# Variants of a minibinder against a bacterial antibiotic biosynthesis monooxygenase

The target was a bacterial antibiotic biosynthesis monooxygenase.

Target sequence: MDVVVRTYSGKGSKELFSLLEERKAEIEKLLRSTKGFVSYTLARSSESDGGLSMTVCQDKAGIDESVSMARDWIAKNAAHIGVDAPKVSLGKIIIHATNN

Starting binder sequence: SRAVREFEELIRKLRKVNPEFARQLAEIKREYERVAGGGGKADVAELRRVKAKFDKLFDAVMAAAQSSKALSQLYGLFAAILAEISSAIERNA

Folding the sequences together gives this model.
């Protein structure tokens, strides 16, 4: 299993997360369509105006698809915001634990 | 057109930061103009090929932006151009 964390903290991040929150049902549906989807978490930062997303997929190909889908969604729905690029952290999962 | 102006602005800014990215974007701009600049309906398959090249460049820029604030600040202009290319595909599909 693989993970990507995208952290938004620059220009436009507050406005982007307001839009994402408004459209959360659409975002959830989009991410669930990703090949090998496991989980998605979207959270506002407690320390800044931005936030982060965390996507878990069965393999790297699913992660790459999720990144492409997010880029396309932002272009279609949020280009006017002019958001700075997120910081992107990639990894292989050692522990993925959820409540039953 | 608005798409062409956005290409030209981004190319100008990119040239100051990464001349190779700017060169690649200029090639994509010329292809976009050739496909979308006619007076009639544009070929969707050709527009999709232009989008695929743009997506690849955009991904490379995003990877480089991890270590470049200057590139990170250009993300919005890349997204605006992607929106224009995608809109052109939808109008001609």
């Amino acid at each position: 299993m693989d993970v990507v964390v995208r952290t938004y903290s620059g220009k436009g991040s507050k406005e982007l997360f307001s839009l994402l929150e408004e459209r959360k049902a659409e975002i959830e549906k989009l991410l669930r369509s990703t090949k090998g989807f496991v989980s998605y978490t979207l959270a506002r930062s407690s320390e800044s105006d931005g936030g982060l997303s965390m996507t878990v997929c069965q393999d790297k190909a699913g992660i790459d698809e999720s990144v492409s889908m997010a880029r396309d969604w932002i272009a279609k729905n949020a280009a006017h915001i002019g958001v700075d690029a997120p910081k992107v952290s990639l990894g292989k999962i050692i522990i993925h634990a959820t409540n039953n | 057109s608005r798409a062409v102006r956005e290409f030209e602005e981004l190319i100008r800014k990119l040239r100051k930061v990464n001349p190779e990215f700017a060169r690649q974007l200029a090639e994509i701009k010329r292809e976009y103009e050739r496909v979308a600049g006619g007076g009639g309906k544009a070929d969707v398959a050709e527009l999709r090929r232009v989008k695929a090249k743009f997506d690849k460049l955009f991904d490379a820029v995003m990877a480089a932006a991890q270590s470049s604030k200057a590139l990170s600040q250009l993300y919005g202009l890349f997204a605006a151009i992607l929106a224009e290319i995608s809109s052109a595909i939808e109008r001609n599909a």

All structures and binding outcomes described here were predicted by computation, and none was measured in an experiment.

## 1. Ile81Val

Ile81Val, in helix 4 of the binder, was predicted to bind better than the starting sequence and became the working design. Neither side chain made steady contact with the target. Nearby, binder Gly76 gained a backbone-to-backbone hydrogen bond with target Val83, and binder Ala79 shifted its packing from target Ala75 to target Ala79. Binder Lys51 also no longer sat close to the like charge of target Arg71. The smaller side chain may have helped indirectly, by changing how the helix settled.

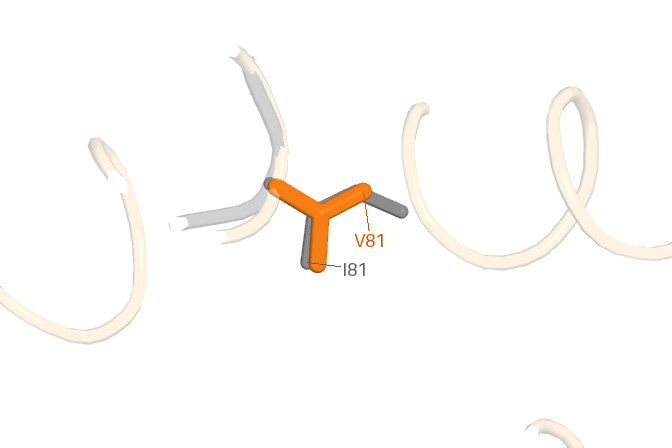
Ile81Val is shown with the old side chain in gray and the new one in orange; target residues, blue in the close-ups, are too distant to appear here. Each close-up shows one of several predicted models, with close polar atoms joined by dashes; the description keeps to bonds found in a majority of the models.

## 2. Gln66Val/Tyr75Trp/Leu82Lys

Gln66Val/Tyr75Trp/Leu82Lys was computed to be highly unfavorable, and no reliable complex emerged. In the working design, binder Gln66 had hydrogen-bonded to the backbone of target Pro86 and Val88. Binder Tyr75 had covered target Ile74 and the Val83 to Pro86 loop, while binder Leu82 lay against target Arg71 and Ala75. Valine cannot form glutamine's side-chain hydrogen bonds, tryptophan needs more room, and lysine would bring positive charge near an arginine. Any of these could have contributed.

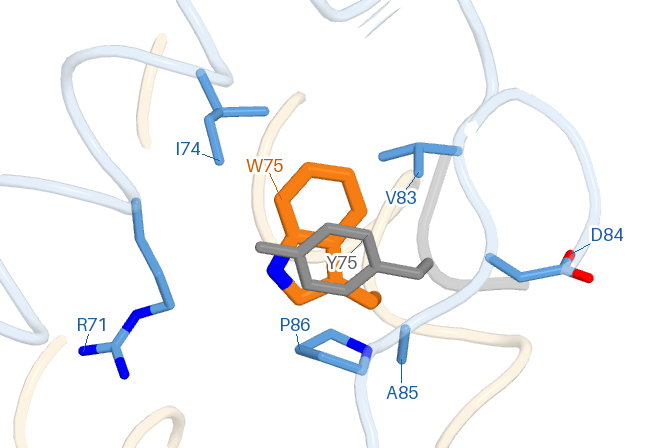
Tyr75Trp is shown with target Arg71, Ile74 and Val83 to Pro86.

## 3. Ala3Leu/Lys41Arg/Arg48Lys

The Ala3Leu/Lys41Arg/Arg48Lys variant was predicted to bind worse and was set aside. These binder positions, in helix 1, a loop and helix 3, had no lasting target contact before or after. Elsewhere, binder Glu90 lost its salt bridge to target Lys76, and binder Ala83 lost its packing against target Ala75. The contacts did not reveal which swap was responsible, or how.

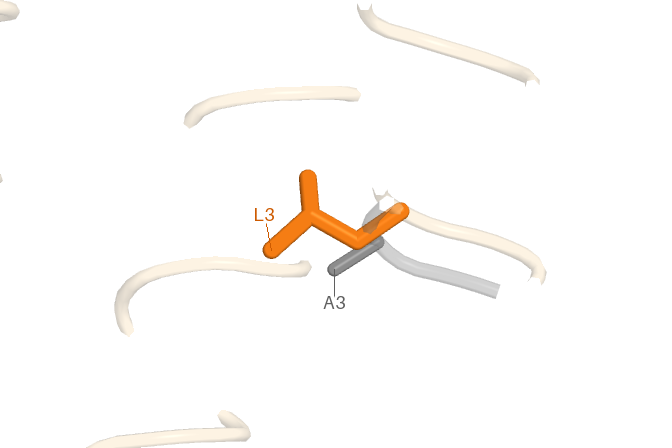
Ala3Leu is shown, with no target residue near enough to be drawn.

## 4. Gly76Ile

With Gly76Ile in helix 4, the binder was predicted to bind far worse. Isoleucine pressed against target Ala79, Ile81 and Gly82, but glycine's backbone hydrogen bond to target Val83 disappeared. Binder Ala79 also moved back from target Ala79 to target Ala75. A side chain that branches so close to the backbone may have wedged the helix away from its position beside the target loop.

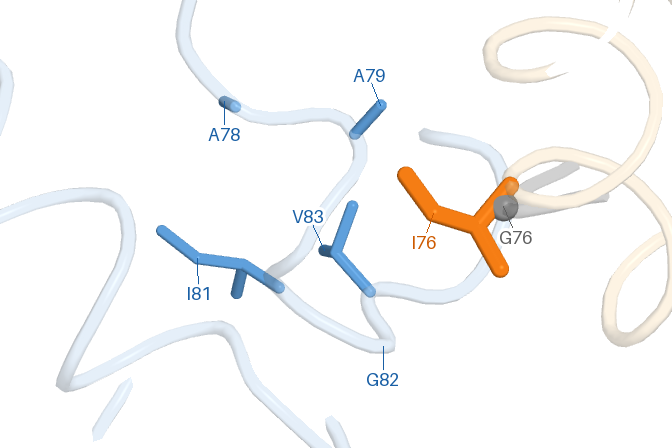
Gly76Ile is shown beside target Ala78, Ala79, Ile81, Gly82 and Val83.

## 5. Gln66Trp

Gln66Trp, in helix 3, was computed to be unfavorable. Tryptophan still lay against target Lys87 and Val88 and bonded to the Val88 backbone, and its own backbone formed a hydrogen bond with Lys87. However, the bond to target Pro86 was lost, as was the one between binder Gly76 and target Val83. Glutamine's flexible amide, which can both donate and accept hydrogen bonds, probably matched this stretch of backbone better than a rigid indole.

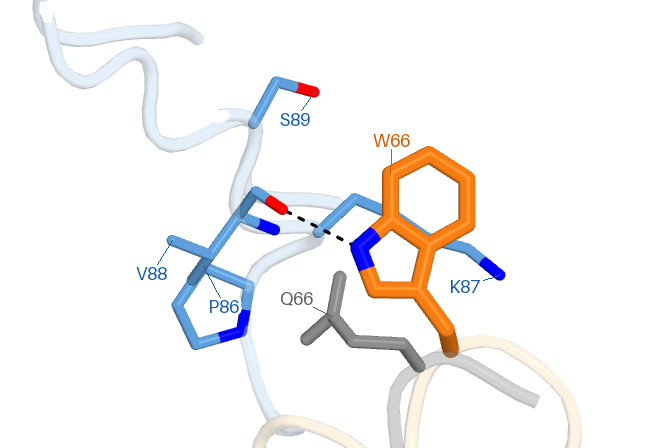
Gln66Trp is shown with target Pro86, Lys87, Val88 and Ser89.

## 6. Gly76Tyr

Gly76Tyr left predicted binding about unchanged, and the working design kept glycine. Tyrosine gave up the backbone hydrogen bond to target Val83 and rested against target Gly82, which may have compensated. Because isoleucine had lost the same bond at a much greater cost, neither that loss nor size alone explained the results at this position. Side-chain shape seemed to matter more.

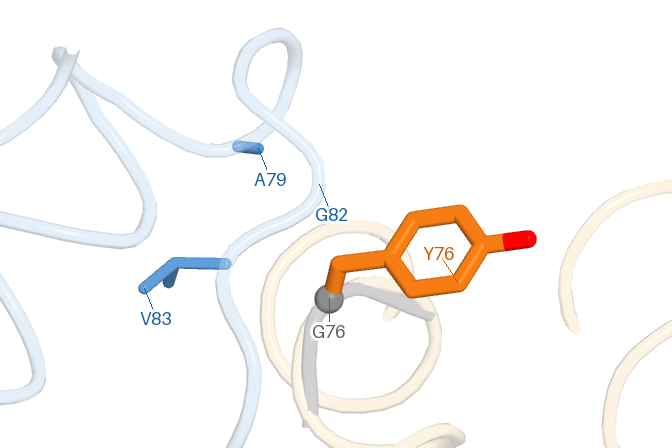
Gly76Tyr is shown near target Ala79, Gly82 and Val83.

## 7. Asp59Trp

Much worse binding was predicted for Asp59Trp in helix 3. The aspartate had formed a salt bridge with target Arg71, whereas tryptophan leaned on target Val67. Packing was also lost between binder Asp55 and target Arg71, and between the Ala79 residues of the two chains. The new hydrophobic contact apparently could not replace a negative charge beside the arginine.

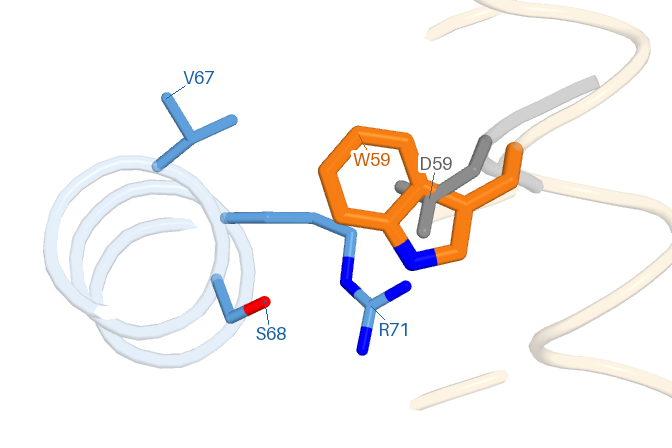
Asp59Trp is shown with target Val67, Ser68 and Arg71.

## 8. Gln66Tyr

Gln66Tyr was computed to be strongly unfavorable. Tyrosine packed against target Lys87 and bonded to it through its own backbone, but lost the hydrogen bonds to target Pro86 and Val88 and the packing against Val88. Binder Gly76 again lost its bond to target Val83. Tryptophan had kept its hold on Val88, which may explain why it was the less costly aromatic replacement.

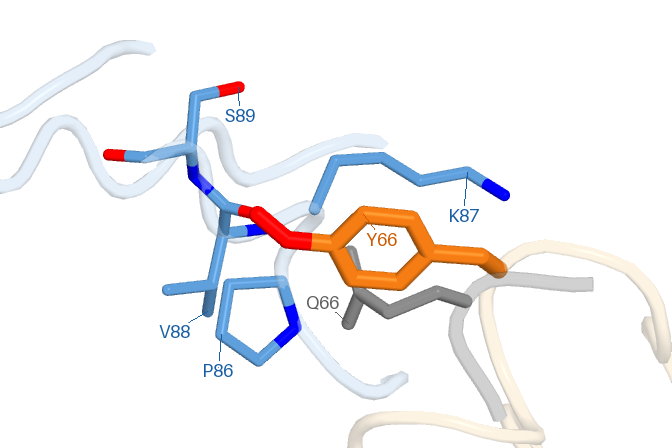
Gln66Tyr is shown alongside target Pro86 to Ser89.

## 9. Glu6Leu/Tyr75Ala/Ala83Gly

Glu6Leu/Tyr75Ala/Ala83Gly was predicted to bind better, and all three swaps entered the working design. Binder position 6, in helix 1, had no steady target contact in either form. Binder Ala75 kept only target Ala85 from the tyrosine's broad footprint, binder Gly83 just grazed target Ala75, and the two Ala79 residues no longer packed together. This loss of contacts did not explain the gain. Removing bulk may have eased the fit, or leucine may have stabilized the binder's fold, but no swap was tested alone.

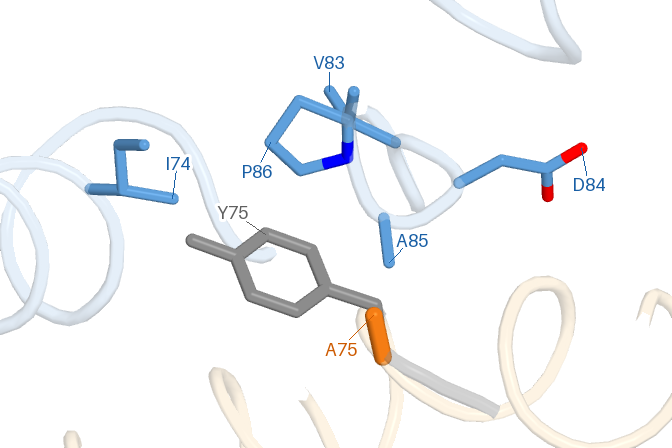
Tyr75Ala is shown with target Ile74 and Val83 to Pro86.

## 10. Asp59Tyr

Against the updated working design, Asp59Tyr was predicted to bind far worse. The swap removed a carboxylate that had paired with target Arg71, and the binder could no longer be placed with confidence. Together with the tryptophan result, this suggested that the site needed its negative charge, had little room for an aromatic ring, or both.

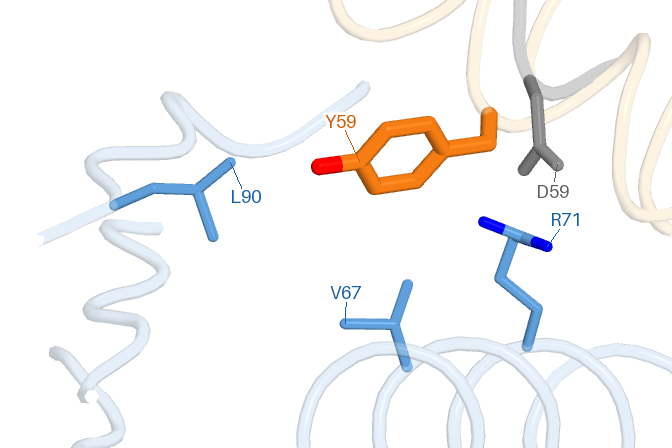
Asp59Tyr is shown with target Val67, Arg71 and Leu90.

## 11. Ser72Pro

Ser72Pro, in helix 4, was computed to be very unfavorable and left the binding geometry uncertain. Serine had hydrogen-bonded to the backbone of target Ala85 through both its own backbone and its side chain. Proline has neither an amide hydrogen nor a hydroxyl, and its ring restricts the backbone, so it probably could not reproduce this pairing.

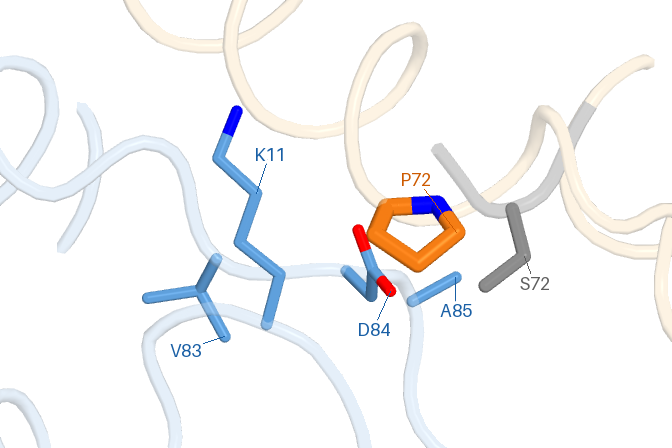
Ser72Pro is shown laid onto the earlier design's pose, with target Lys11, Val83, Asp84 and Ala85.

## 12. Phe58Leu/Asp59Glu/Leu82Tyr

The prediction for Phe58Leu/Asp59Glu/Leu82Tyr was far worse binding, with no dependable placement on the target. All three original residues had met target Arg71, binder Phe58 and Leu82 by packing and binder Asp59 by a salt bridge. Glutamate kept the charge but lengthened the side chain, and the other swaps changed the shapes around the arginine. Retaining the charge was therefore not enough in this combination, although the individual effects could not be separated.

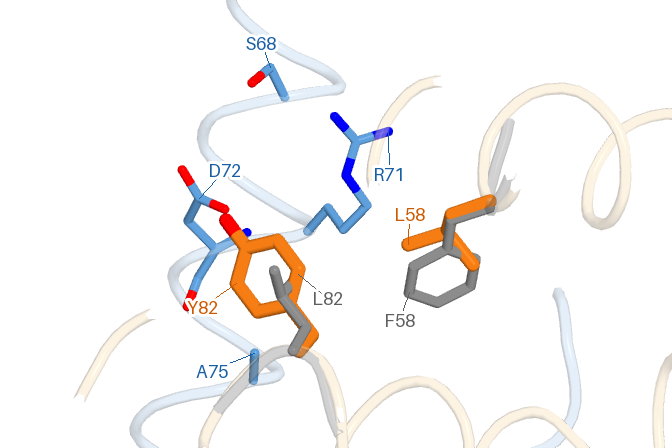
Leu82Tyr and Phe58Leu are shown laid onto the earlier design's pose, with target Ser68, Arg71, Asp72 and Ala75.

## 13. Asp59Val/Ala65Trp/Gln73Asn

Asp59Val/Ala65Trp/Gln73Asn was computed to be highly unfavorable and gave no trustworthy model of the complex. Valine could not maintain the salt bridge to target Arg71. Binder Ala65 had only brushed target Ala85 and Lys87, and binder Gln73 had lightly touched target Asp84. The missing charge was a plausible cause, given the single swaps at position 59, but crowding by the tryptophan was also possible.

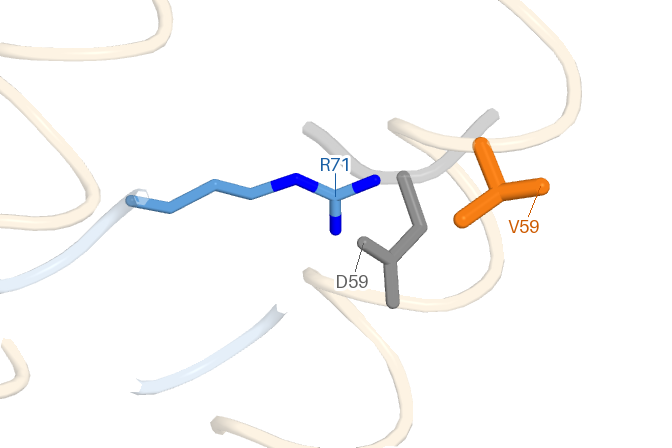
Asp59Val is shown beside target Arg71.

## 14. Ser72Gln/Ala75Val/Glu90Asp

With Ser72Gln/Ala75Val/Glu90Asp, all in helix 4, the binder was predicted to bind much worse, and its position was unresolved. Binder Ser72 and Ala75 had both met target Ala85, so larger side chains may have obstructed the approach to that loop. Binder Glu90 had only marginal contact with target Lys76 in this working design, but a contribution from shortening it could not be excluded.

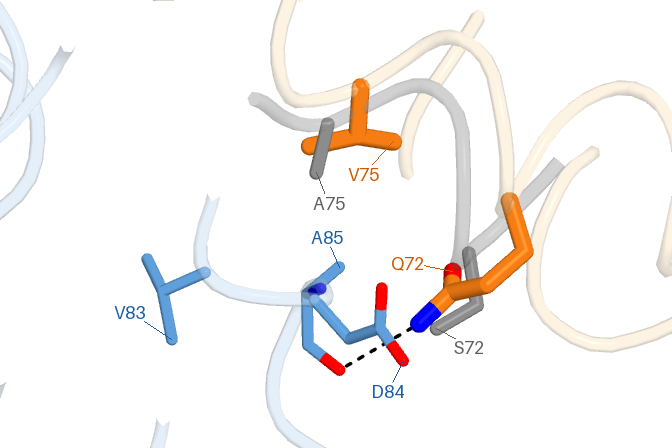
Ser72Gln and Ala75Val are shown with target Val83, Asp84 and Ala85.

## 15. Ser86Met

Ser86Met, in helix 4, was computed to be favorable and was carried into the working design. Serine had made no consistent contact, whereas methionine reached target Asp72 and packed against it. The long, flexible side chain probably extended the interface along the target helix without disturbing the existing contacts.

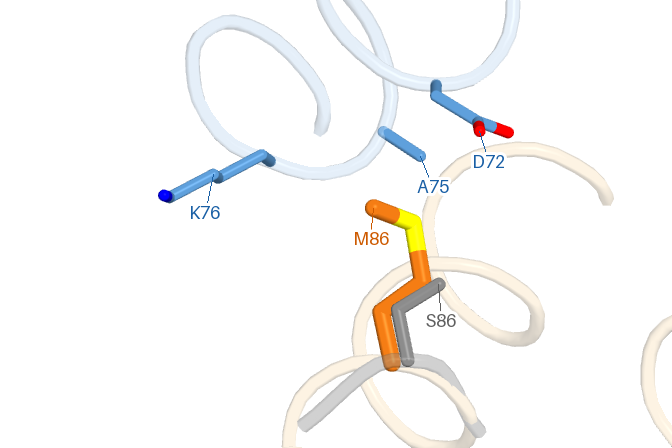
Ser86Met is shown with target Asp72, Ala75 and Lys76.

## 16. Asp59Phe/Gln66Arg/Met86His

Asp59Phe/Gln66Arg/Met86His was predicted to bind far worse, and no convincing bound arrangement was found. The swaps replaced the binder's salt-bridge partner for target Arg71, its hydrogen-bonding partner for target Pro86 and Val88, and the methionine against target Asp72. Arginine would also have placed positive charge near target Lys87. With three contact sites altered at once, the loss could not be assigned to any one.

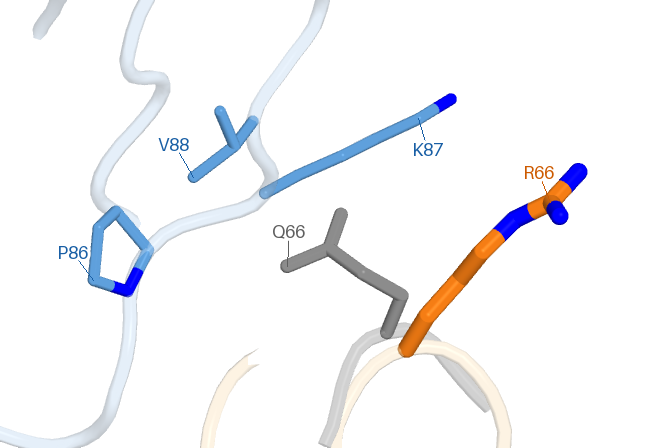
Gln66Arg is shown laid onto the earlier design's pose, with target Pro86, Lys87 and Val88.

## 17. Ser72Asn/Ala80Glu/Met86Gly

The combination Ser72Asn/Ala80Glu/Met86Gly was computed to be strongly unfavorable. Binder Asn72 kept the hydrogen bonds to target Ala85 and added packing there, while binder Glu80 and Ala79 both settled against target Ala79. Binder Gly86 lost methionine's contact with target Asp72, and glycine may also have loosened helix 4. Most contacts survived, so they did not fully account for the size of the decline.

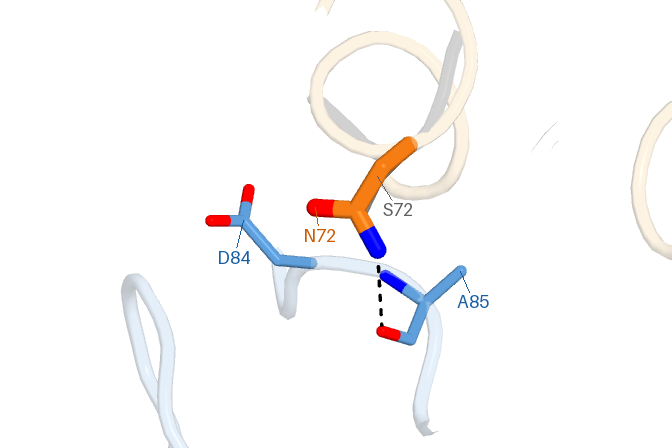
Ser72Asn is shown next to target Asp84 and Ala85.

## 18. Ser72Leu

Ser72Leu was predicted to bind worse and was not kept. Leucine preserved the backbone-to-backbone hydrogen bond with target Ala85 and packed against that residue, but could not supply serine's side-chain bond. The added packing seemed a poor exchange for the hydroxyl. The surviving backbone bond may explain why leucine cost less than proline.

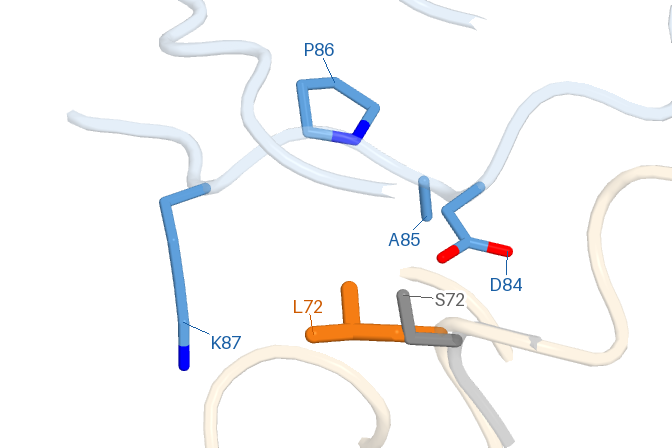
Ser72Leu is shown with target Asp84, Ala85, Pro86 and Lys87.

## The final design and what the predictions favored

The best design overall came from trial 15 and carried Glu6Leu/Tyr75Ala/Ile81Val/Ala83Gly/Ser86Met. It was predicted to bind far better than the starting sequence, and its interface was modelled with confidence.

Final binder sequence: SRAVRLFEELIRKLRKVNPEFARQLAEIKREYERVAGGGGKADVAELRRVKAKFDKLFDAVMAAAQSSKALSQLAGLFAAVLGEIMSAIERNA

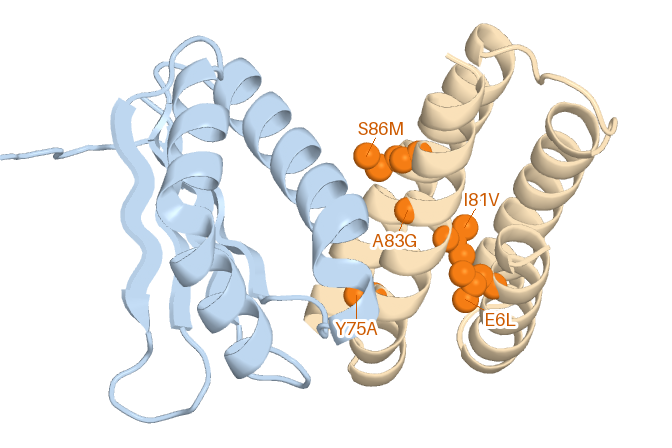
The final complex is shown with the target in pale blue, the binder in pale orange and the side chains that differ from the start as orange spheres.

Along the target helix, the predictions favored acidic and hydrophobic side chains around target Arg71. Binder Asp55 and Asp59 supplied the salt bridges, and binder Phe58 and Leu82 supplied packing. Next to these, target Asp72 paired with binder Lys51 and packed against binder Met86, where the long nonpolar side chain was preferred to serine.

Along target Val83 to Val88, the predictions favored hydrogen bonds to the backbone. These came from an amide at binder Gln66, a small hydroxyl-bearing residue at binder Ser72, and the main chain of binder Gly76, although tyrosine was tolerated there. Valine was preferred to isoleucine at binder position 81, outside the contact surface. The small residues at binder positions 75 and 83 were supported only as a set with Leu6.

The single swaps argued against aromatic rings at binder positions 59 and 66, proline or leucine at 72, and isoleucine at 76. Every variant that replaced Asp59, Gln66 or Ser72 was predicted to bind worse, so the predictions favored keeping these polar anchors and adding packing where it displaced none of them.